The binder in this example covers a surface of short helices, their connecting loops and a little neighboring strand, where acidic side chains lie among hydrophobic ones. The surface belongs to a halobacterial output domain-containing protein from an unclassified Haladaptatus, and the sequence may represent a single domain. The binder is a nanobody of 118 residues.

Target: MSQDSDGHGPILNEANHGDGRISETVIDAITEVVEDSSTEIEPLYESIDPDALEDLFDRRPGKDVPTRVEFRHEEFSIAVEENGRVVIYDAR

Starting nanobody: EVQLQESGGGLVQAGGSLRLSCAASGSTSNIRSMGWYRQAPGKQREVVAVIPRGGNGLYVDSVKGRFTISRDNAKNTVYLQMNSLKPEDTAVYYCNVRFPGRRGSEEWGKGTLVTVSS

Folding the sequences together gives this model.
């Protein structure tokens, strides 16, 4: 109950970006949700700069890394977490 | 090429506020994102806040709720409203703009010093 009260729709997918690029993991996770190749999704950079997203989660010593960042992209809300978790929410 | 002009830095007491501005001039039509970074003495430069062309600002945890990034696309200017300043916010603050394309398509300002005294 309390987790669902954060103002999000249901979780549609989740993944972990590990050592890879966060933006690629986000796009892959969205692609899995839509599966239909005829669905057009705007490029991610319309909602967030991929390199800025990488800078936010730079884990080098002395860096302040956000616990969680959320942004909207099309009909989705995307969360990226300090532990590498990427969550795709329905935001219709 | 794009030139960046920062302003608004200075000395302020803890708990105070400052507003940084960074105006971009030159070939500005293709600026994708803008941001503020900072470098404290003896530390590496770190991101503070970023803002895409058409979205909301994103922040590191240490400034959430205290700092607000915004942009005026007509003026190609990014702002950082800094409230409830703490001595640990003392740093040189740098403006950053990014363009479409391959990694490293960006420009940096020369920096503006913010000093927060206790």
């Amino acid at each position: 109950m309390s987790q669902d009260s954060d103002g999000h729709g249901p979780i549609l997918n989740e993944a972990n970006h590990g050592d890879g690029r966060i933006s690629e993991t986000v796009i892959d996770a969205i692609t899995e949700v839509v599966e239909d190749s005829s669905t057009e999704i705007e490029p991610l950079y319309e909602s967030i700069d991929p390199d800025a997203l990488e800078d936010l989660f730079d884990r080098r010593p002395g860096k302040d890394v956000p616990t969680r960042v959320e942004f909207r992209h099309e009909e989705f809300s995307i969360a990226v977490e300090e532990n590498g978790r990427v969550v795709i929410y329905d935001a219709r | 090429e794009v030139q960046l002009q920062e302003s608004g830095g200075g000395l302020v007491q803890a708990g105070g506020s400052l507003r940084l501005s960074c105006a971009a001039s030159g070939s500005t039509s293709n600026i994708r994102s803008m941001g503020w970074y900072r470098q404290a003495p003896g530390k590496q430069r770190e991101v503070v806040a970023v803002i895409p062309r058409g979205g909301n600002g994103l922040y590191v945890d240490s400034v959430k709720g205290r700092f607000t990034i915004s942009r005026d696309n007509a003026k190609n200017t990014v702002y950082l409203q800094m409230n409830s300043l703490k001595p640990e916010d003392t740093a040189v603050y740098y403006c950053n703009v990014r363009f479409p394309g391959r990694r490293g398509s960006e420009e940096w300002g020369k920096g503006t010093l913010v000093t927060v005294s206790s």

Residues are numbered sequentially along each chain, not by an antibody scheme. All structures here are models, and every gain or loss in binding is predicted from them rather than measured. Each mutant is built on and compared with the baseline, the best design up to that point.

## Mutant 1: E106Q

E106Q, in CDR3, gives a predicted gain and becomes the baseline. Neither glutamate nor glutamine holds a steady target contact here. Nearby, binder R98 picks up target A52 but loses a hydrogen bond to the backbone of target D51. Removing a negative charge may help beside an acidic surface, though the contacts do not explain the result.

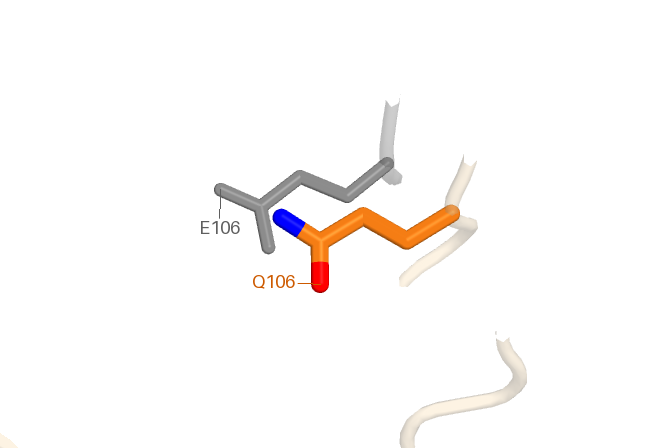
E106Q is shown with the old side chain gray and the new one orange; target residues, blue in the close-ups, are too distant to be drawn here. The close-ups each come from a single predicted structure, whose polar contacts are dashed; only those that persist from model to model count as bonds in the text.

## Mutant 2: V50M

V50M, in CDR2, brings a predicted loss and is dropped. Valine packs against target A52, while the longer methionine also reaches target I48 and L56. Binder L58, however, loses its own contact with I48, which suggests that methionine competes with a neighbor for space.

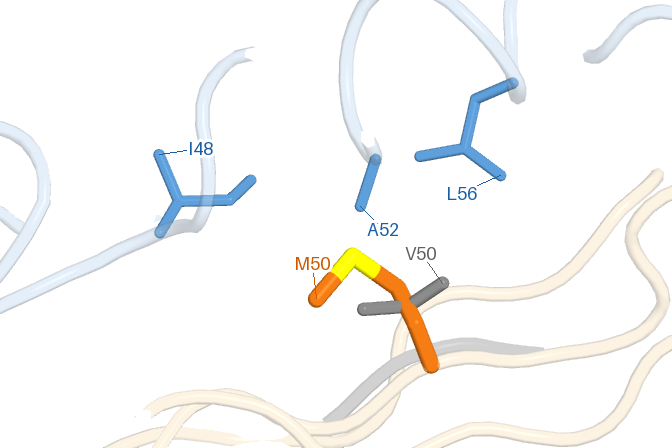
V50M is shown with target I48, A52 and L56.

## Mutant 3: R98Y

With R98Y in CDR3, the prediction is a gain, and the mutation is kept. Arginine forms salt bridges with target D49 and D55 and lies against D51 and A52. Tyrosine gives up the charge pairs and packs on target Y45, D49 and P50, while binder S33 and V50 gain contact with I48. An aromatic ring against tyrosine and proline may be worth more than salt bridges that must compete with water.

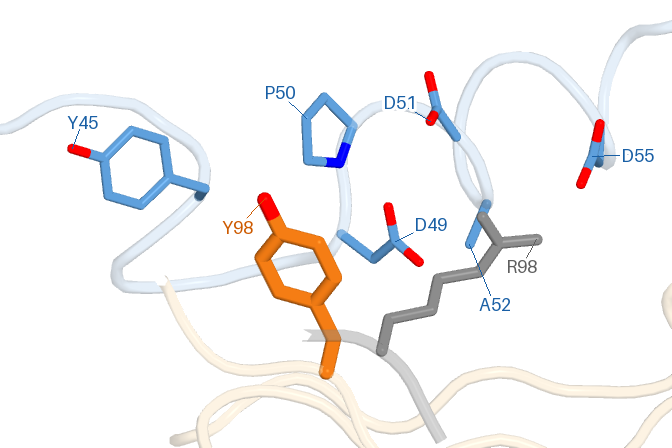
R98Y is shown with target Y45, D49, P50, D51, A52 and D55.

## Mutant 4: V50M

On the baseline carrying Y98, V50M produces a large predicted loss and is discarded. Valine here touches both I48 and A52 of the target. The methionine mutant cannot be placed on the target with confidence, so it offers no reliable contacts to interpret.

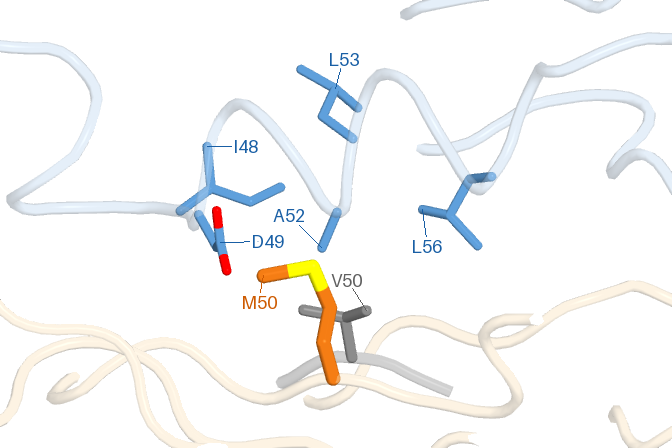
V50M is shown with target I48, D49, A52, L53 and L56.

## Mutant 5: R32A

The CDR1 mutation R32A yields a predicted gain and joins the baseline. Arginine makes a salt bridge with target E46, whereas alanine only grazes Y45, E46 and S47. Binder Y98 now reaches target I48, and binder P100 meets E46. Trimming the long side chain plausibly lets CDR3 settle against the target.

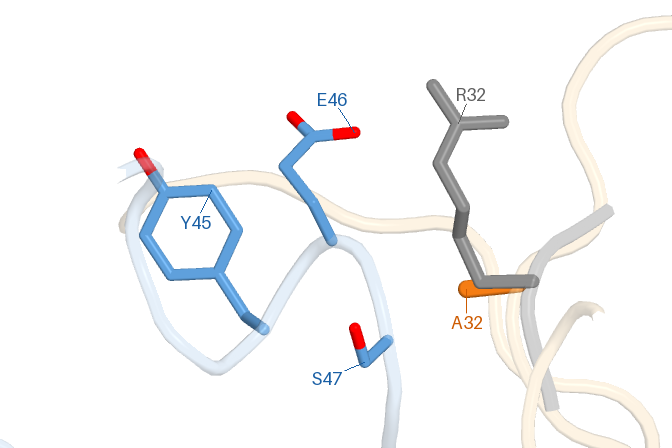
R32A is shown with target Y45, E46 and S47.

## Mutant 6: V50M

Combined with A32, V50M gives a large predicted loss, and valine stays. Methionine adds target L56 to valine's contacts with I48 and A52. Meanwhile binder S33 loses I48, and framework Y37 loses its hydrogen bond and packing with target D55. The extra bulk appears to disturb the surrounding interface.

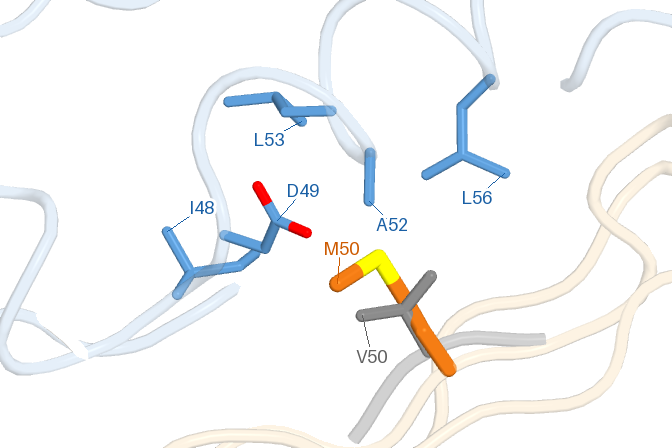
V50M is shown with target I48, D49, A52, L53 and L56.

## Mutant 7: P100R

A predicted loss follows P100R in CDR3, so the baseline stands. Proline packs on target Y45 and E46; arginine forms a salt bridge with E46 but leaves Y45. Binder R53 gains a salt bridge with target E42, yet binder Y37 and V50 let go of target D55 and A52, respectively. The new charge pairs seem not to repay the lost packing.

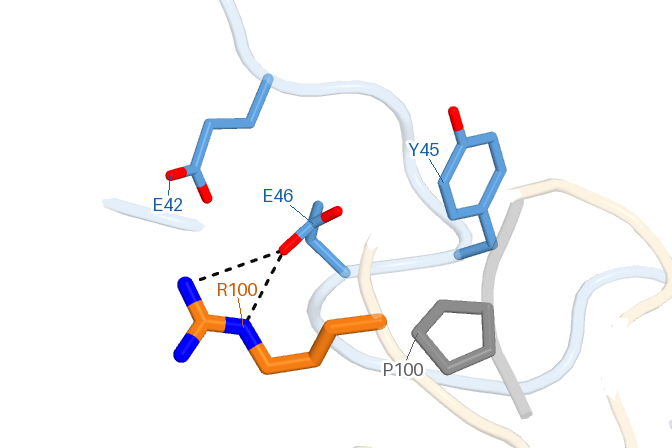
P100R is shown with target E42, Y45 and E46.

## Mutant 8: Y98R

Y98R restores the original arginine, at a large predicted loss, and is not kept. Tyrosine's contacts with target Y45, I48 and P50 give way to packing on D51 and A52 and a salt bridge with D55. Binder S33 also loses its hydrogen bond to the backbone of target D49. The reversal supports the view that this site prefers the tyrosine ring to a positive charge.

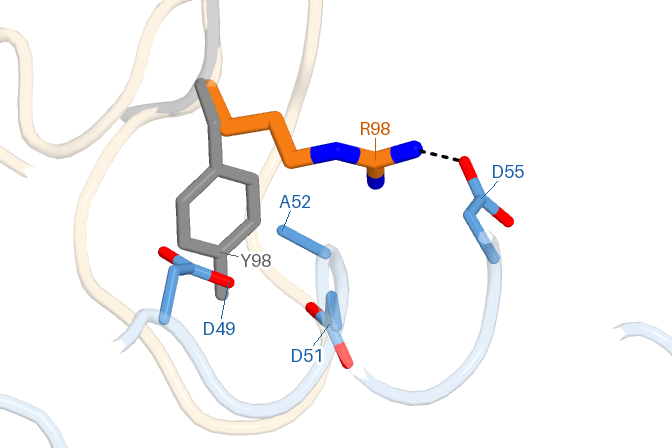
Y98R is shown with target D49, D51, A52 and D55, with the old binder laid onto the new pose.

## Mutant 9: S33W

S33W, in CDR1, is rejected with a large predicted loss. Serine sits against target I48 and hydrogen bonds to the backbone of D49. With tryptophan, no dependable binding pose emerges. The bulky ring probably cannot fit where a small hydroxyl side chain approaches the target's main chain.

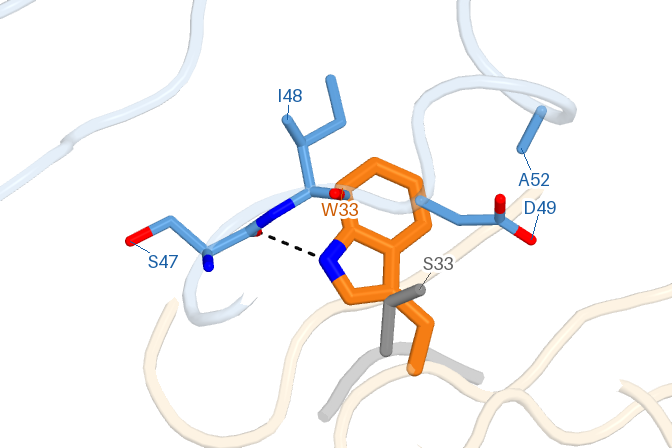
S33W is shown with target S47, I48, D49 and A52.

## Mutant 10: L58K

For L58K in CDR2, the predicted loss is large, and leucine is retained. Leucine rests on a hydrophobic patch of target L56, V69 and F71. The mutant adopts a different pose, in which lysine hydrogen bonds to target N13, packs on E14 and pairs with E32. Burying a charge in the original patch would be costly, which may explain the move.

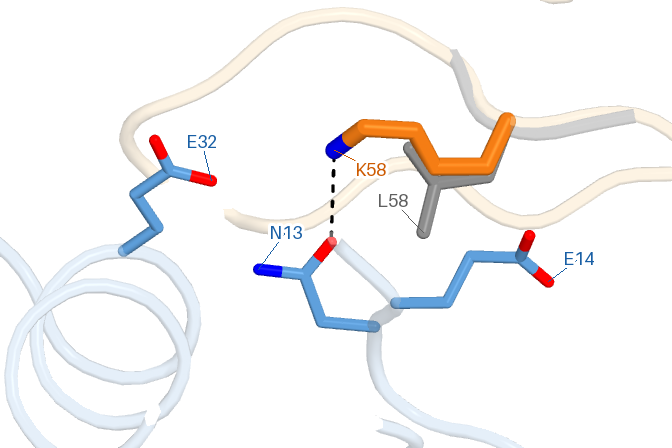
L58K is shown with target N13, E14 and E32, with the old binder laid onto the new pose.

## Mutant 11: P52A and R103P

Together, P52A in CDR2 and R103P in CDR3 give a predicted gain, and both enter the baseline. Proline 52 touches target I48, and its replacement touches S47 as well. Position 103 has no steady target contact before or after.

The pose shifts: binder A32 packs on target Y45, binder S33 moves its hydrogen bond from the backbone of target D49 to the side chain, and binder Y37 loses its hydrogen bond to D55. Exchanging prolines could reshape either loop, so neither mutation can be credited alone.

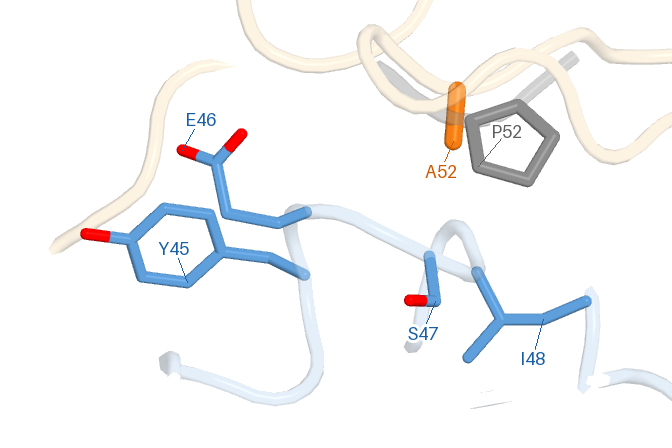
P52A is shown with target Y45, E46, S47 and I48, with the old binder laid onto the new pose.

## Mutant 12: P100V

P100V leads to a predicted loss and is set aside. Both residues pack on target Y45, and binder Q106 even gains a hydrogen bond to target D51, so the contacts do not account for the outcome. Proline may matter because its ring restrains the CDR3 backbone.

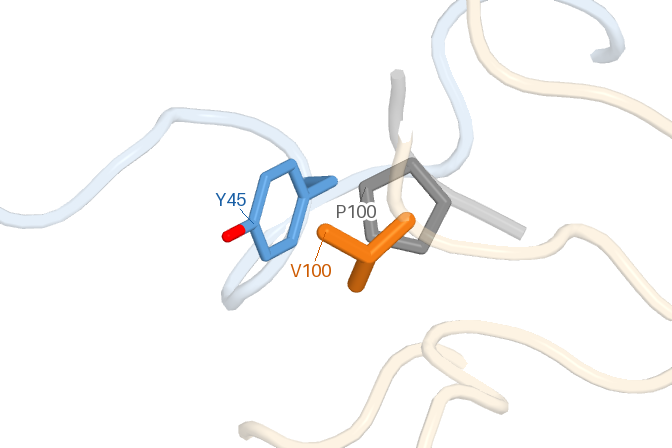
P100V is shown with target Y45.

## Mutant 13: L58I

L58I registers a predicted loss, leaving the baseline as it is. Leucine now spans target I48, A52, L53, L56 and V69, of which isoleucine keeps only I48 and A52. A new contact between binder N56 and target F71 does not compensate. The isomers are similarly hydrophobic, so shape is the likely cause: isoleucine branches nearer the backbone and covers less of the patch.

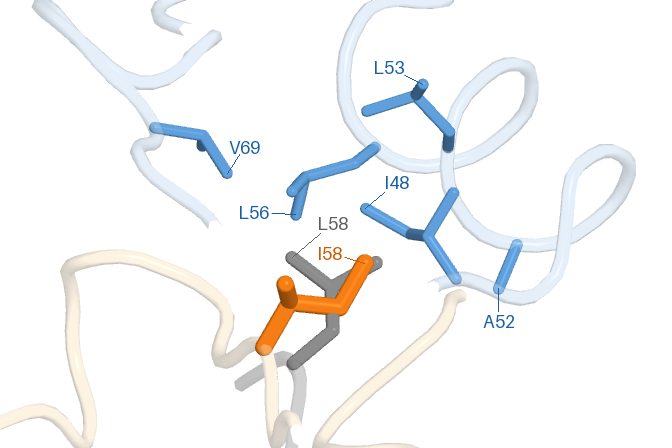
L58I is shown with target I48, A52, L53, L56 and V69.

## Mutant 14: N30S

N30S, in CDR1, leaves predicted binding essentially unchanged and is not adopted. Neither side chain makes steady contact with the target, consistent with a position outside the working interface.

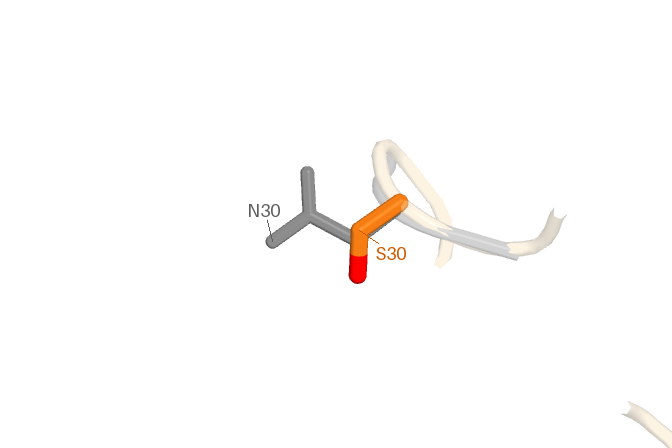
N30S is shown with no target residue near enough to be drawn.

## Mutant 15: V50M and G101D

Pairing V50M with G101D in CDR3 results in a large predicted loss, and neither is kept. Methionine retains valine's contact with target A52 but not with D49. Position 101 has no steady target contact in either form. Binder A32 loses target Y45, and binder S33 loses D49. Methionine's earlier results make it a suspect, but an added negative charge in place of a flexible glycine could also contribute.

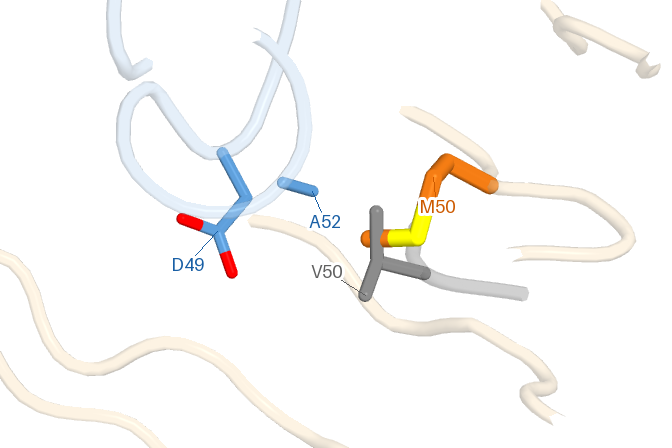
V50M is shown with target D49 and A52.

## Mutant 16: S33T and Y98H

The combination of S33T and Y98H also gives a large predicted loss and is discarded. In the baseline, serine hydrogen bonds to target D49 while tyrosine covers D49, P50 and D51. The mutant has no trustworthy pose. Threonine adds a methyl group and histidine offers a smaller, more polar ring, so either might upset the fit around D49.

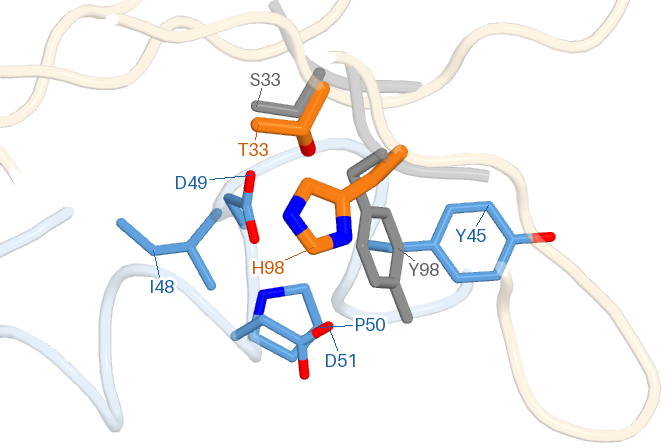
S33T and Y98H are shown with target Y45, I48, D49, P50 and D51, with the mutant laid onto the earlier design's pose.

## Mutant 17: R53K and L58F

R53K and L58F, both in CDR2, incur a large predicted loss and are dropped. Arginine's salt bridge with target E46 is replaced by one from lysine to E42, along with contacts to S47. Phenylalanine keeps most of leucine's patch, exchanging target A52 for F71. Binder A32 leaves target Y45, and binder S33 returns to the backbone of D49. These mutations seem to alter how the loops sit, though their effects cannot be separated.

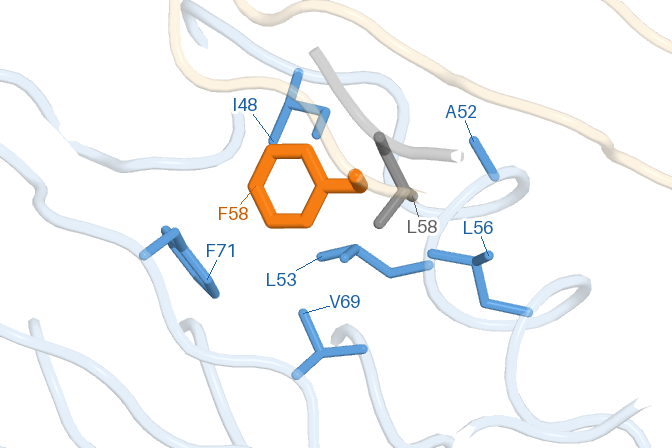
L58F is shown with target I48, A52, L53, L56, V69 and F71.

## Mutant 18: P100W

P100W causes a large predicted loss, and proline remains. Tryptophan packs on target Y45 just as proline does, and the contacts reveal no cause. As with valine, lost backbone restraint is a possibility, perhaps compounded here by bulk.

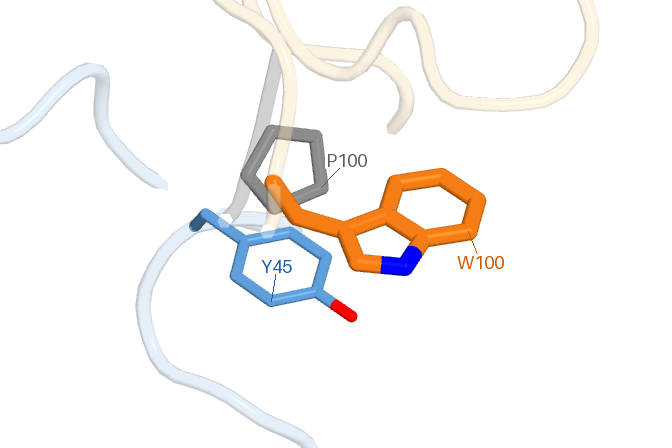
P100W is shown with target Y45.

## Mutant 19: P100F

With P100F, the predicted loss is again large, and the mutation is rejected. Phenylalanine touches target E46 in addition to Y45, but the pose shifts, pulling binder A32 off Y45 and binder S33 off D49. A compact, rigid residue appears to suit this position better than a large aromatic one.

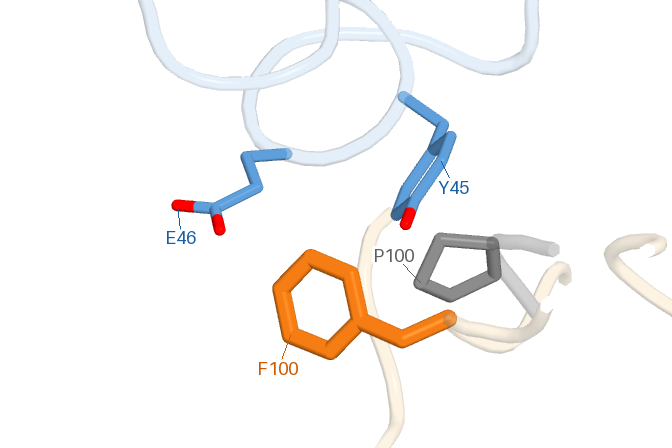
P100F is shown with target Y45 and E46, with the old binder laid onto the new pose.

## The resulting design

The best design is mutant 11, which carries R32A, P52A, R98Y, R103P and E106Q. It shows a large predicted gain over the starting nanobody, and its interface is modeled with confidence.

Final nanobody: EVQLQESGGGLVQAGGSLRLSCAASGSTSNIASMGWYRQAPGKQREVVAVIARGGNGLYVDSVKGRFTISRDNAKNTVYLQMNSLKPEDTAVYYCNVYFPGRPGSQEWGKGTLVTVSS

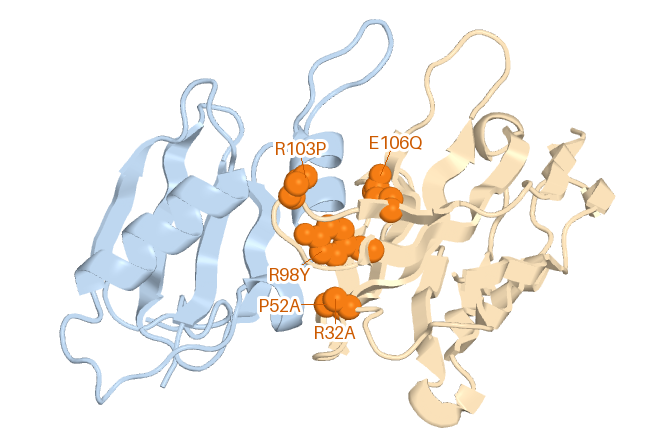
The final complex is shown with the target pale blue, the binder pale orange and the side chains that differ from the start as orange spheres.

## What the target wants

The predictions favor close packing along the target's Y45 to L56 segment. In CDR3, that means tyrosine at 98 against target D49, P50 and D51, and proline at 100 against Y45. In CDR1, it means small residues: alanine at 32 beside target Y45, and serine at 33 hydrogen bonding to D49. In CDR2, valine at 50 fits against target A52, and leucine at 58 covers the hydrophobic patch of I48, A52, L53, L56 and V69.

Binder A52 and P103 are favored as a pair, and neutral glutamine is preferred to glutamate at 106. Binder R53 pairs with target E46, and framework Y37 and V47 rest on target D55, though none of these three is tested alone.

The models disfavor extra bulk at binder positions 33, 50 and 100, and lysine or isoleucine at 58. Although the surface is acidic, arginine at 32, 98 or 100 fares worse than the uncharged residue retained there. Added salt bridges or contacts are best avoided when they displace neighbors that already fit.